Side-chain replacements in a minibinder against a bacterial CRISPR-associated protein

The target is a bacterial CRISPR-associated protein, or possibly one domain of it, with the sequence: MYLVFSHSLTKEQEEDARKSLKIDKFIYMPDELKNIWANINPYGELPTDDIQKIKDYLYDNAKKGDFILIQGDFGAVFNLVKWCFENDFVPVYSTTKRVHQEKTLKSGQVESRKIFKHVNFRRYI

The starting design is an 82-residue minibinder with the sequence: NDDERFLSDYGDGLNLLQQFGPDSPLGRIARRMRSLFDQYAAVEERAAARGRPTRAEDRELDRLHSEFQDAQHDFFRELRRQ

This is the structural model for those sequences.
């Protein structure tokens, strides 16, 4: 599974991908492309030239039917997912549920917060 | 944090969906996504101003998040059909 994703997979996400999608190998993008994906400019027009670098990378390395995890800026996601449909790749995302988490800070204080816990990998279709 | 990431990922990105006419199938789903996101952002803004959500706000955020994910799924399903 190729990862167009600005974070590392959680252990839970890796386990689910292996079980439900039969994934043997997780392939992170090179640092240049990961930085492009993490830093999509919210102002002005979509940076299609930068996104094309990610498309070229996937076209050169992925095979038809490969799963591609795509999460990030929705404009970039929309553009890349549409391209995946045209190139017979299988774009997916992690569905999540808001859950309560307690975290102990370095100060010893306990912080209570909501996080998005992984539920399932869903196809964009 | 994850609420902040959700707001950042969709805040400006959903503006792209304005290109779809309001009476088209994609346009109708896009307007539902926008409406759900705007409601989510409004609840989150009120909760942040108070420092944390009330139980009612928290349930509303849970509902809106879930419905948004489903609306996004419907959007891409329709996009692929075209």
């Amino acid at each position: 599974m190729y990862l167009v994703f600005s974070h590392s997979l959680t252990k839970e996400q890796e386990e689910d991908a292996r079980k439900s999608l039969k994934i043997d190998k997780f392939i992170y993008m090179p640092d240049e492309l990961k930085n492009i994906w993490a830093n999509i400019n919210p102002y002005g027009e979509l940076p299609t030239d930068d996104i094309q670098k990610i498309k070229d990378y996937l076209y050169d390395n992925a095979k038809k039917g490969d799963f591609i995890l795509i999460q990030g800026d929705f404009g970039a996601v929309f553009n890349l997912v549409k391209w995946c449909f045209e190139n017979d790749f299988v774009p997916v995302y992690s569905t999540t549920k808001r859950v309560h988490q307690e975290k102990t800070l370095k100060s010893g204080q306990v912080e209570s917060r909501k996080i998005f816990k992984h539920v399932n990998f869903r196809r964009y279709i | 944090n994850d609420d902040e990431r959700f707001l950042s990922d969709y805040g400006d990105g959903l503006n792209l969906l304005q290109q779809f006419g309001p009476d088209s199938p994609l346009g109708r789903i896009a307007r539902r996504m926008r409406s759900l996101f705007d409601q989510y952002a409004a609840v989150e803004e009120r909760a942040a101003a108070r420092g944390r959500p009330t139980r009612a706000e928290d349930r509303e955020l849970d509902r809106l998040h879930s419905e948004f994910q489903d609306a996004q799924h419907d959007f891409f399903r329709e996009l692929r059909r075209q």

All structures and changes in binding described here are predictions, not measurements.

Taken on its own, R77K appears to be binding-neutral in the prediction. In the binder's third helix, R77 rests against target I125, whereas lysine only grazes Y124 and I125. This contact seems to contribute little, and the starting sequence remains the working design.

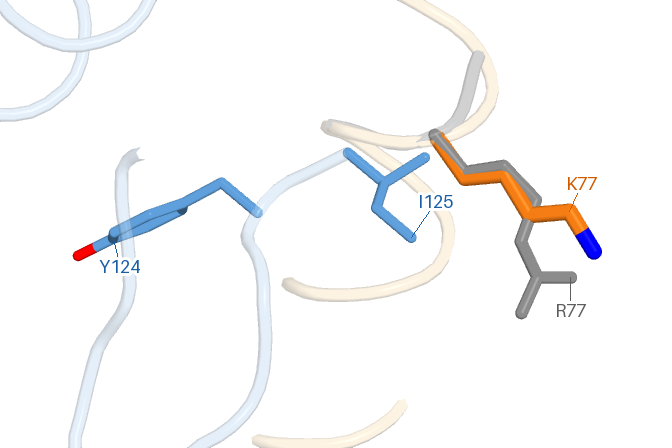
R77K beside target Y124 and I125, with the old side chain in gray, the new one in orange and target residues in blue. Here and below, any dashes link polar atoms that lie close in one sampled model; the text goes by what most predictions agree on, which may be fewer bonds.

Y10H seems to leave predicted affinity intact. Histidine in the first helix lies against target F74, as tyrosine does, so a smaller ring may suffice here. Binder D12 gains contact with target P42, and binder Q72 and F75 with F74, but without net benefit, and Y10 stays.

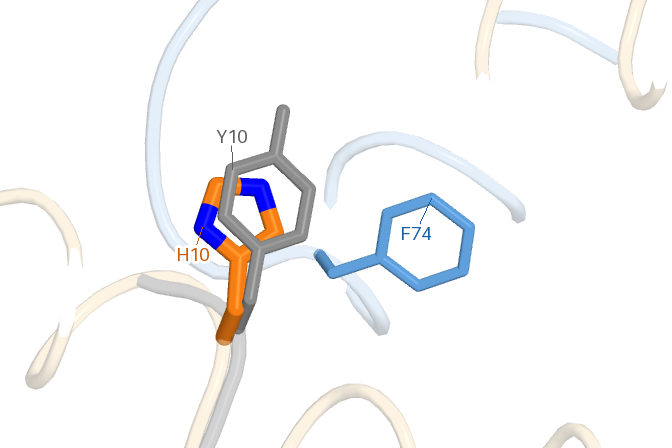
Y10H beside target F74.

There is reason to expect that Y10W makes binding to the target weaker. Tryptophan still meets target F74, and binder Q72 gains contact with target Y93, so the contacts do not explain the decline. Since tyrosine and histidine both serve, the double ring may be too bulky. The variant is dropped.

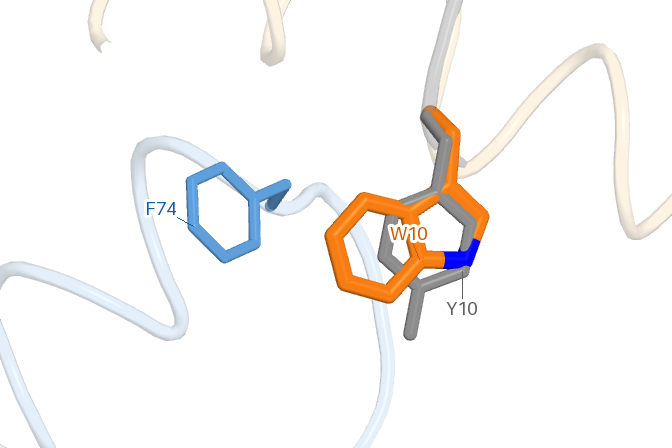
Y10W beside target F74.

Binding of the L14F variant is predicted to be weaker than that of the working design. Both side chains touch target F74 from the first helix, but the surroundings shift. The backbone hydrogen bond of binder D9 moves from F74 to target D73, binder L17 leaves F74, and binder D70 loses its salt bridge to target R122. New hydrogen bonds to the backbone of target G75 and G44 apparently fail to compensate. The larger ring probably disturbs the fit, and L14 is retained.

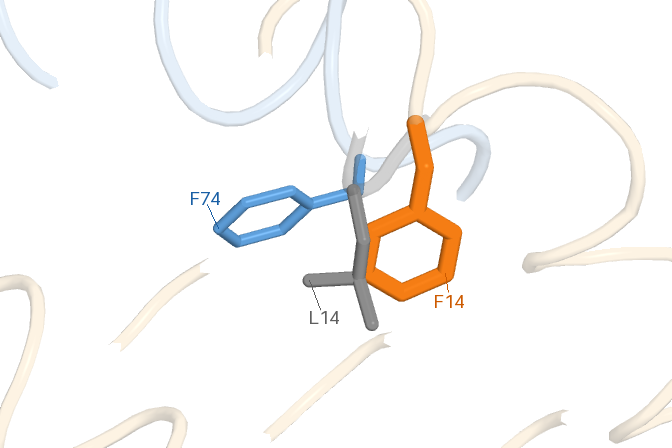
L14F beside target F74.

The L14I/L61Y form of the binder is expected to grip the target far less tightly. In the working design, L14 lies against target F74 and L61, in the third helix, against target R98. The variant yields no reliable bound structure, so its contacts cannot be interpreted, and this result alone cannot apportion the loss. Both replacements are discarded.

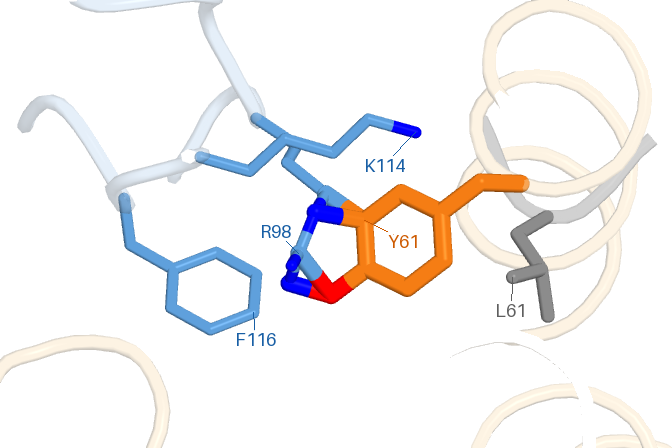
L61Y, one of the paired replacements, with target R98, K114 and F116.

Taken together, R5K/R77H appears to be binding-neutral in the model. Lysine in the first helix gives up the arginine's hydrogen bond and packing with target H7, while histidine 77 preserves the contact with target I125. Both positions seem tolerant, and neither replacement is adopted.

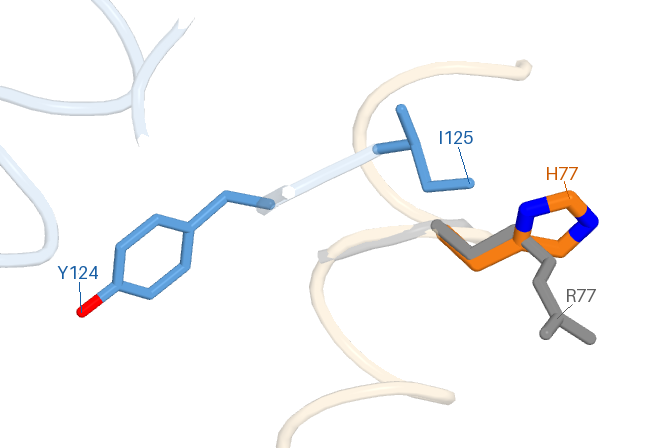
R77H beside target Y124 and I125.

R5K alone seems to leave computed affinity intact. Lysine again only brushes target S6 and H7, which suggests that the arginine's hydrogen bond is worth little, perhaps because water can substitute for it. The working design is unchanged.

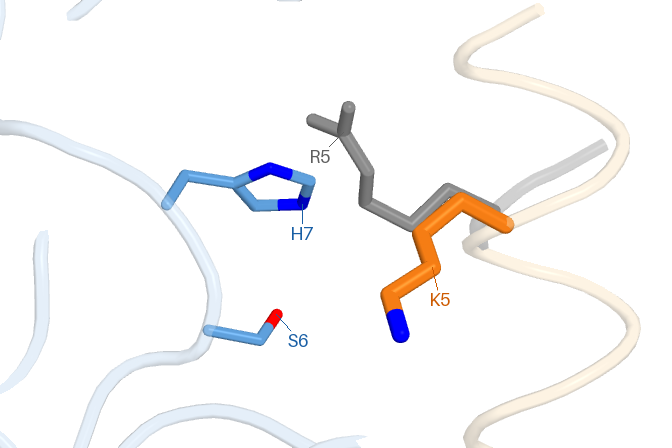
R5K beside target S6 and H7.

There is reason to expect that D12F makes binding neither stronger nor weaker. Aspartate in the first helix scarcely reaches target P42, whereas phenylalanine lies against P42 and Y43, and binder Y40 gains a hydrogen bond to target R98. Added contact evidently need not bring added predicted affinity, and D12 stays.

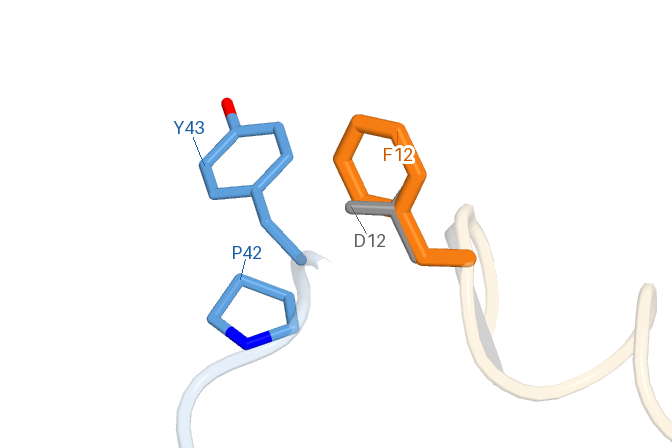
D12F beside target P42 and Y43.

For the D70N variant, modelled binding is on par with that of the working design. Removing this charge from the third helix breaks the salt bridge to target R122 and leaves only a glancing contact. The ion pair may barely repay the cost of shedding water. The variant is not carried forward.

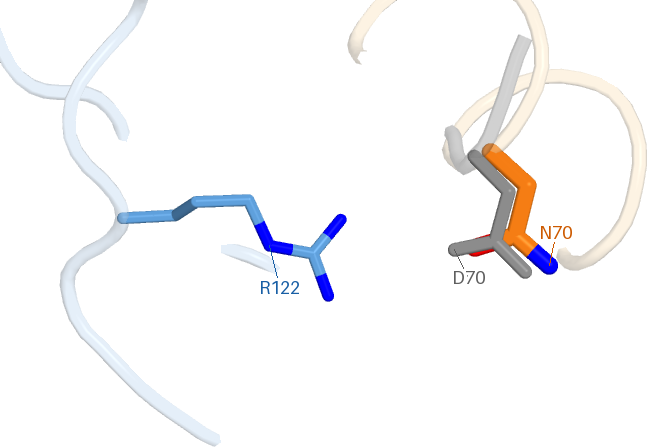
D70N beside target R122.

The D9E/D74E form is predicted to grip the target just as tightly. In the first helix, glutamate 9 keeps the contact with target G72 and the backbone-to-backbone hydrogen bond with F74, which needs no particular side chain. Binder position 74, in the third helix, has no lasting target contact with either acid. The working design stands.

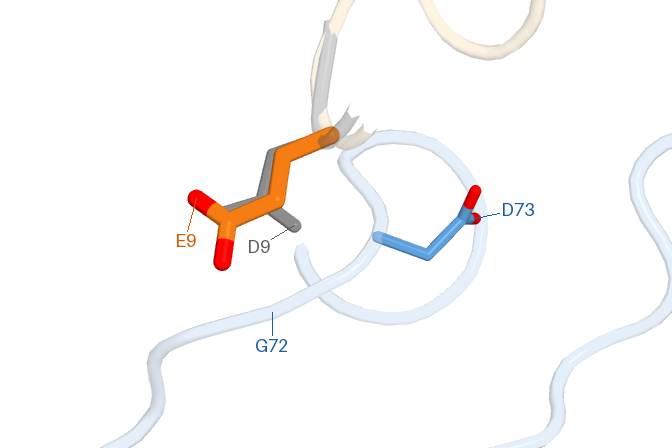
D9E beside target G72 and D73.

Taken on its own, D58N appears to favor binding in the prediction. In the third helix, aspartate forms salt bridges with target R98 and K114. Asparagine gives these up but forms a hydrogen bond with R98, and keeps both the backbone hydrogen bond to R98 and the packing against K114. Binder D12 also settles against target P42. A neutral amide may offer useful bonding at a lower cost of desolvation. This variant becomes the working design.

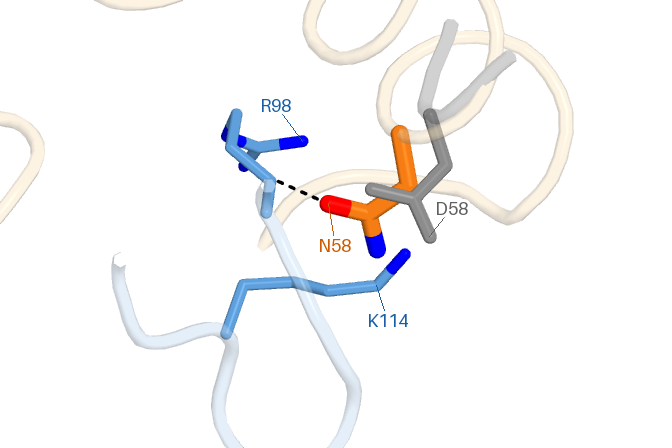
D58N beside target R98 and K114.

M33R seems to diminish predicted affinity sharply. Methionine reaches target F74 from the second helix, and arginine still touches that ring, but probably brings charge into a nonpolar cluster. Binder D9 loses its hold on target G72 and F74, and binder D2 its hydrogen bond to the backbone of target F116. New contacts with target H7 and R98 do not rescue the variant, and M33 is kept.

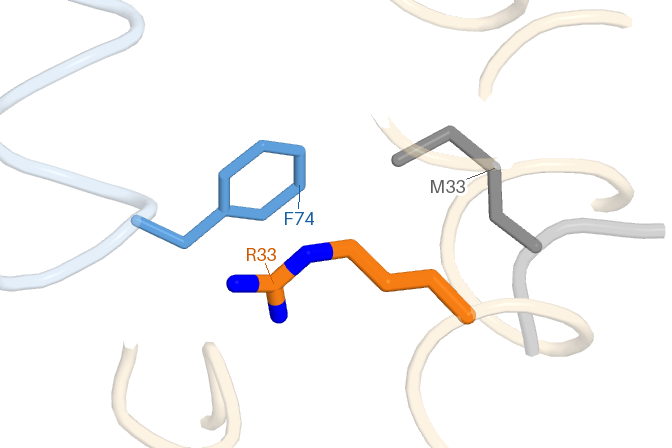
M33R beside target F74.

There is reason to expect that D2E/R5T/F76K makes binding much weaker. No trustworthy complex emerges. In the working design, D2 in the first helix bonds to the backbone of target F116, R5 engages target H7, and F76 in the third helix nestles among target F74, F78, V81 and Y124. A charged lysine in that hydrophobic patch is the likeliest cause, although it is not tested separately. All three replacements are rejected.

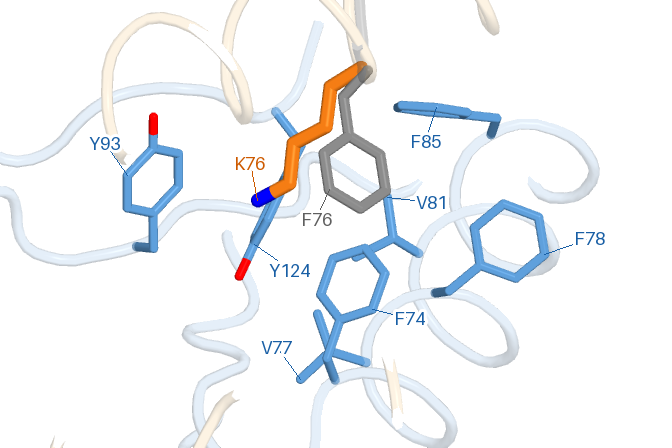
F76K, with the variant laid onto the earlier design's pose, among target F74, V77, F78, V81, F85, Y93 and Y124.

Predicted binding of the L61Y variant is far weaker than that of the working design. Tyrosine lies against target R98, as leucine does, and the loss of binder D12's contact with target P42 hardly explains so large a decline. The ring may be too large or polar for this site. L61Y could therefore account for the earlier L14I/L61Y result, leaving the effect of L14I unknown. Leucine stays.

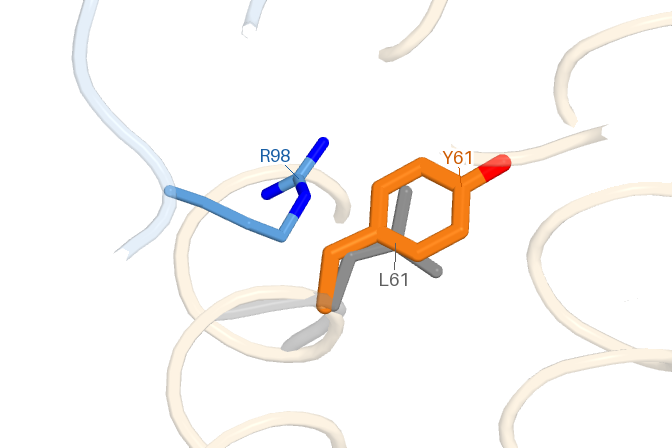
L61Y beside target R98.

The L16F/L17N/Q19E form is expected to grip the target far less tightly. Within the first helix, phenylalanine 16 meets target F74 where leucine lay against G75, asparagine 17 loses the leucine's contact with F74, and position 19 remains at the fringe of target F78. Lost nonpolar cover at 17 and added bulk at 16 are both plausible causes, but cannot be separated. The variant is set aside.

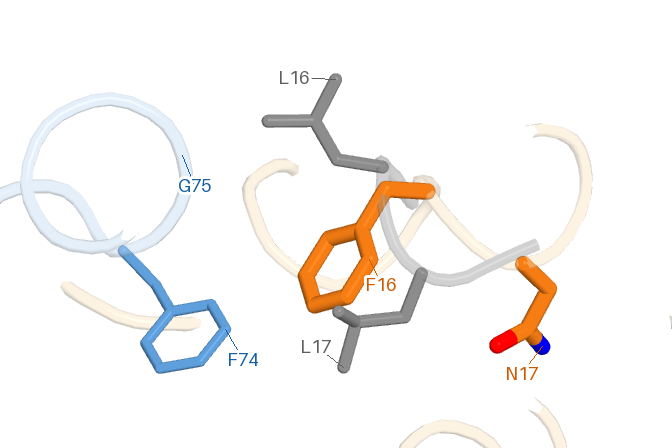
L16F and L17N beside target F74 and G75.

Taken on its own, N58A appears to disfavor binding in the model. Alanine loses the hydrogen bonds to target R98 and the packing against K114, and binder D62 loses a salt bridge to K114, although binder Y40 now reaches R98. The advantage of asparagine over aspartate thus seems to involve its amide as well as the removal of charge. N58 is retained.

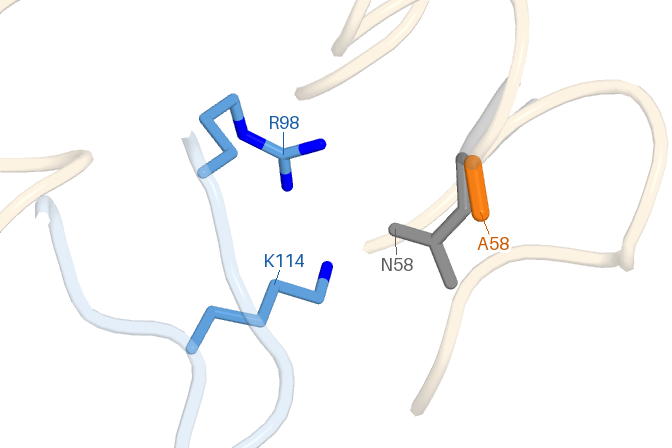
N58A beside target R98 and K114.

R5E/D9E/D70E seems to enhance predicted affinity. Each glutamate repeats its predecessor's contacts, E5 with target H7, E9 with G72 and the backbone of F74, and E70 with R122, so the contacts do not explain the gain. Longer reach or glutamate's greater helix propensity than aspartate may help, as may the charge reversal at position 5. D9E was neutral alongside D74E, and no single replacement can be credited. All three enter the working design.

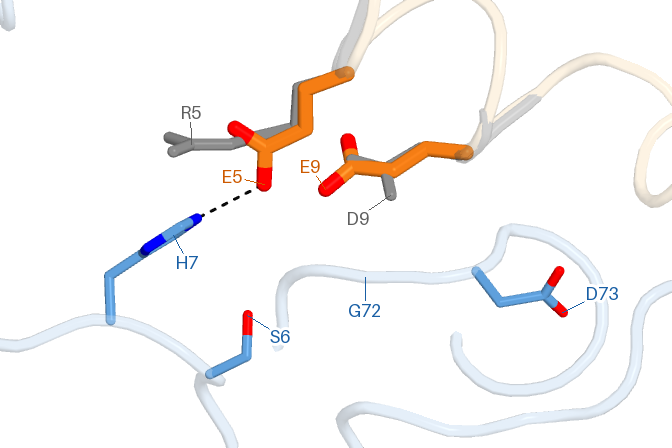
D9E and R5E beside target S6, H7, G72 and D73.

There is reason to expect that L16V/R80H makes binding stronger. Valine 16 touches target F74, G75 and F78, as leucine does in the current working design, and histidine 80, near the end of the third helix, keeps the arginine's contacts with target F85 and I125. More compact side chains may suit these nonpolar surfaces, but the unchanged contacts leave the cause open, and neither replacement is isolated. Both are carried forward.

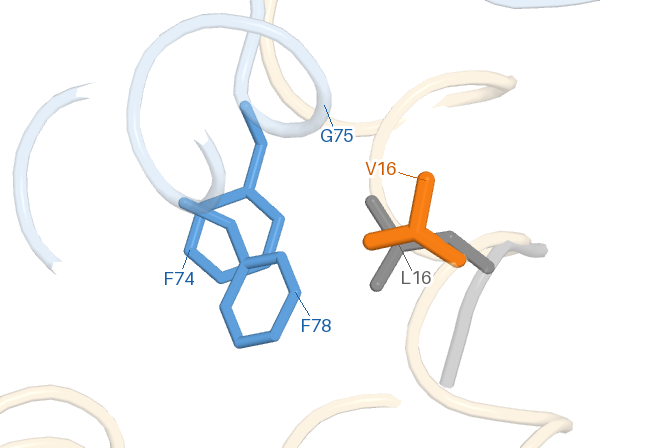
L16V beside target F74, G75 and F78.

Binding of the G13Q variant is computed to be weaker than that of the working design. Glycine in the first helix only skims target D73, F74 and G75. Glutamine presses against these and P42, with hydrogen bonds to D73 and the P42 backbone. However, binder D12, V16 and Q72 lose contact with target P42, G75 and F74, respectively. The new side chain may wedge the helix away from the target, and G13 is kept.

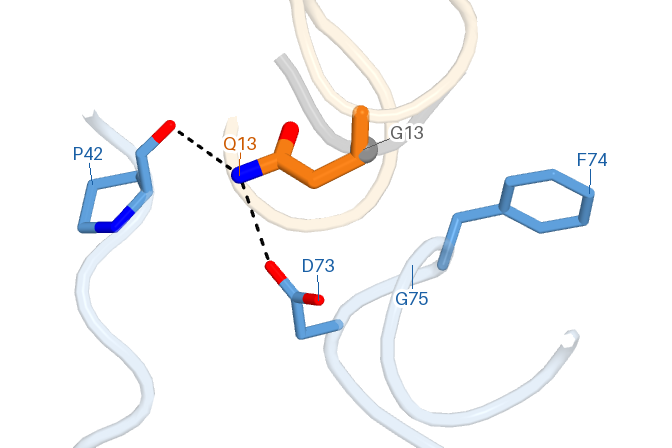
G13Q among target P42, D73, F74 and G75.

The best design overall carries R5E/D9E/L16V/D58N/D70E/R80H. It is predicted to bind far more strongly than the starting design, with a confidently modelled interface, and has the sequence: NDDEEFLSEYGDGLNVLQQFGPDSPLGRIARRMRSLFDQYAAVEERAAARGRPTRAENRELDRLHSEFQEAQHDFFRELHRQ

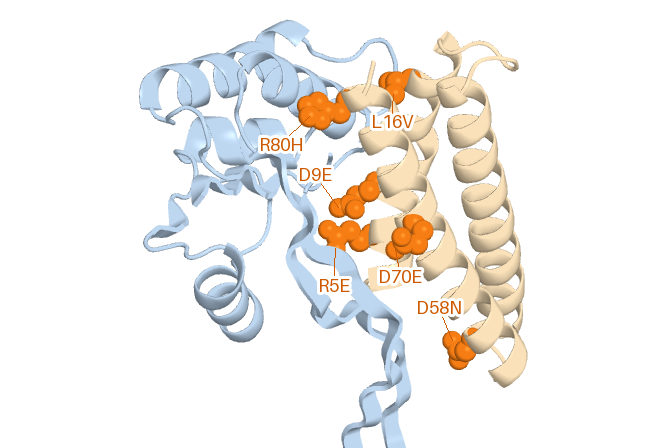
The final complex, with the target in pale blue, the binder in pale orange and side chains that differ from the start as orange spheres.

The predictions favor a binder that covers the target's helical patch around F74, F78 and V81 with closely fitting, largely nonpolar side chains. Binder Y10, L14, V16, L17, M33 and F76 surround F74, while F20, F75 and L79 add cover to F78. They favor a modest ring at position 10, leucine at 14 and glycine at 13, where the helix approaches the target closely. Along the target strand bearing T96 and R98, the preferred arrangement has a neutral amide at binder position 58 and leucine at 61, beside the polar contacts of D62, H65 and Q69. Glutamates at 5, 9 and 70 are favored as a group, and valine 16 with histidine 80 as a pair, while positions 12 and 77 tolerate the changes tried.

The predictions argue against larger side chains at 10, 13, 14 and 61, arginine at 33 and alanine at 58. Less certainly, since they occur only in combination, they disfavor polar or charged residues at 17 and 76. For this target, preserving the fit around F74 and R98 appears to matter more than adding contacts or salt bridges.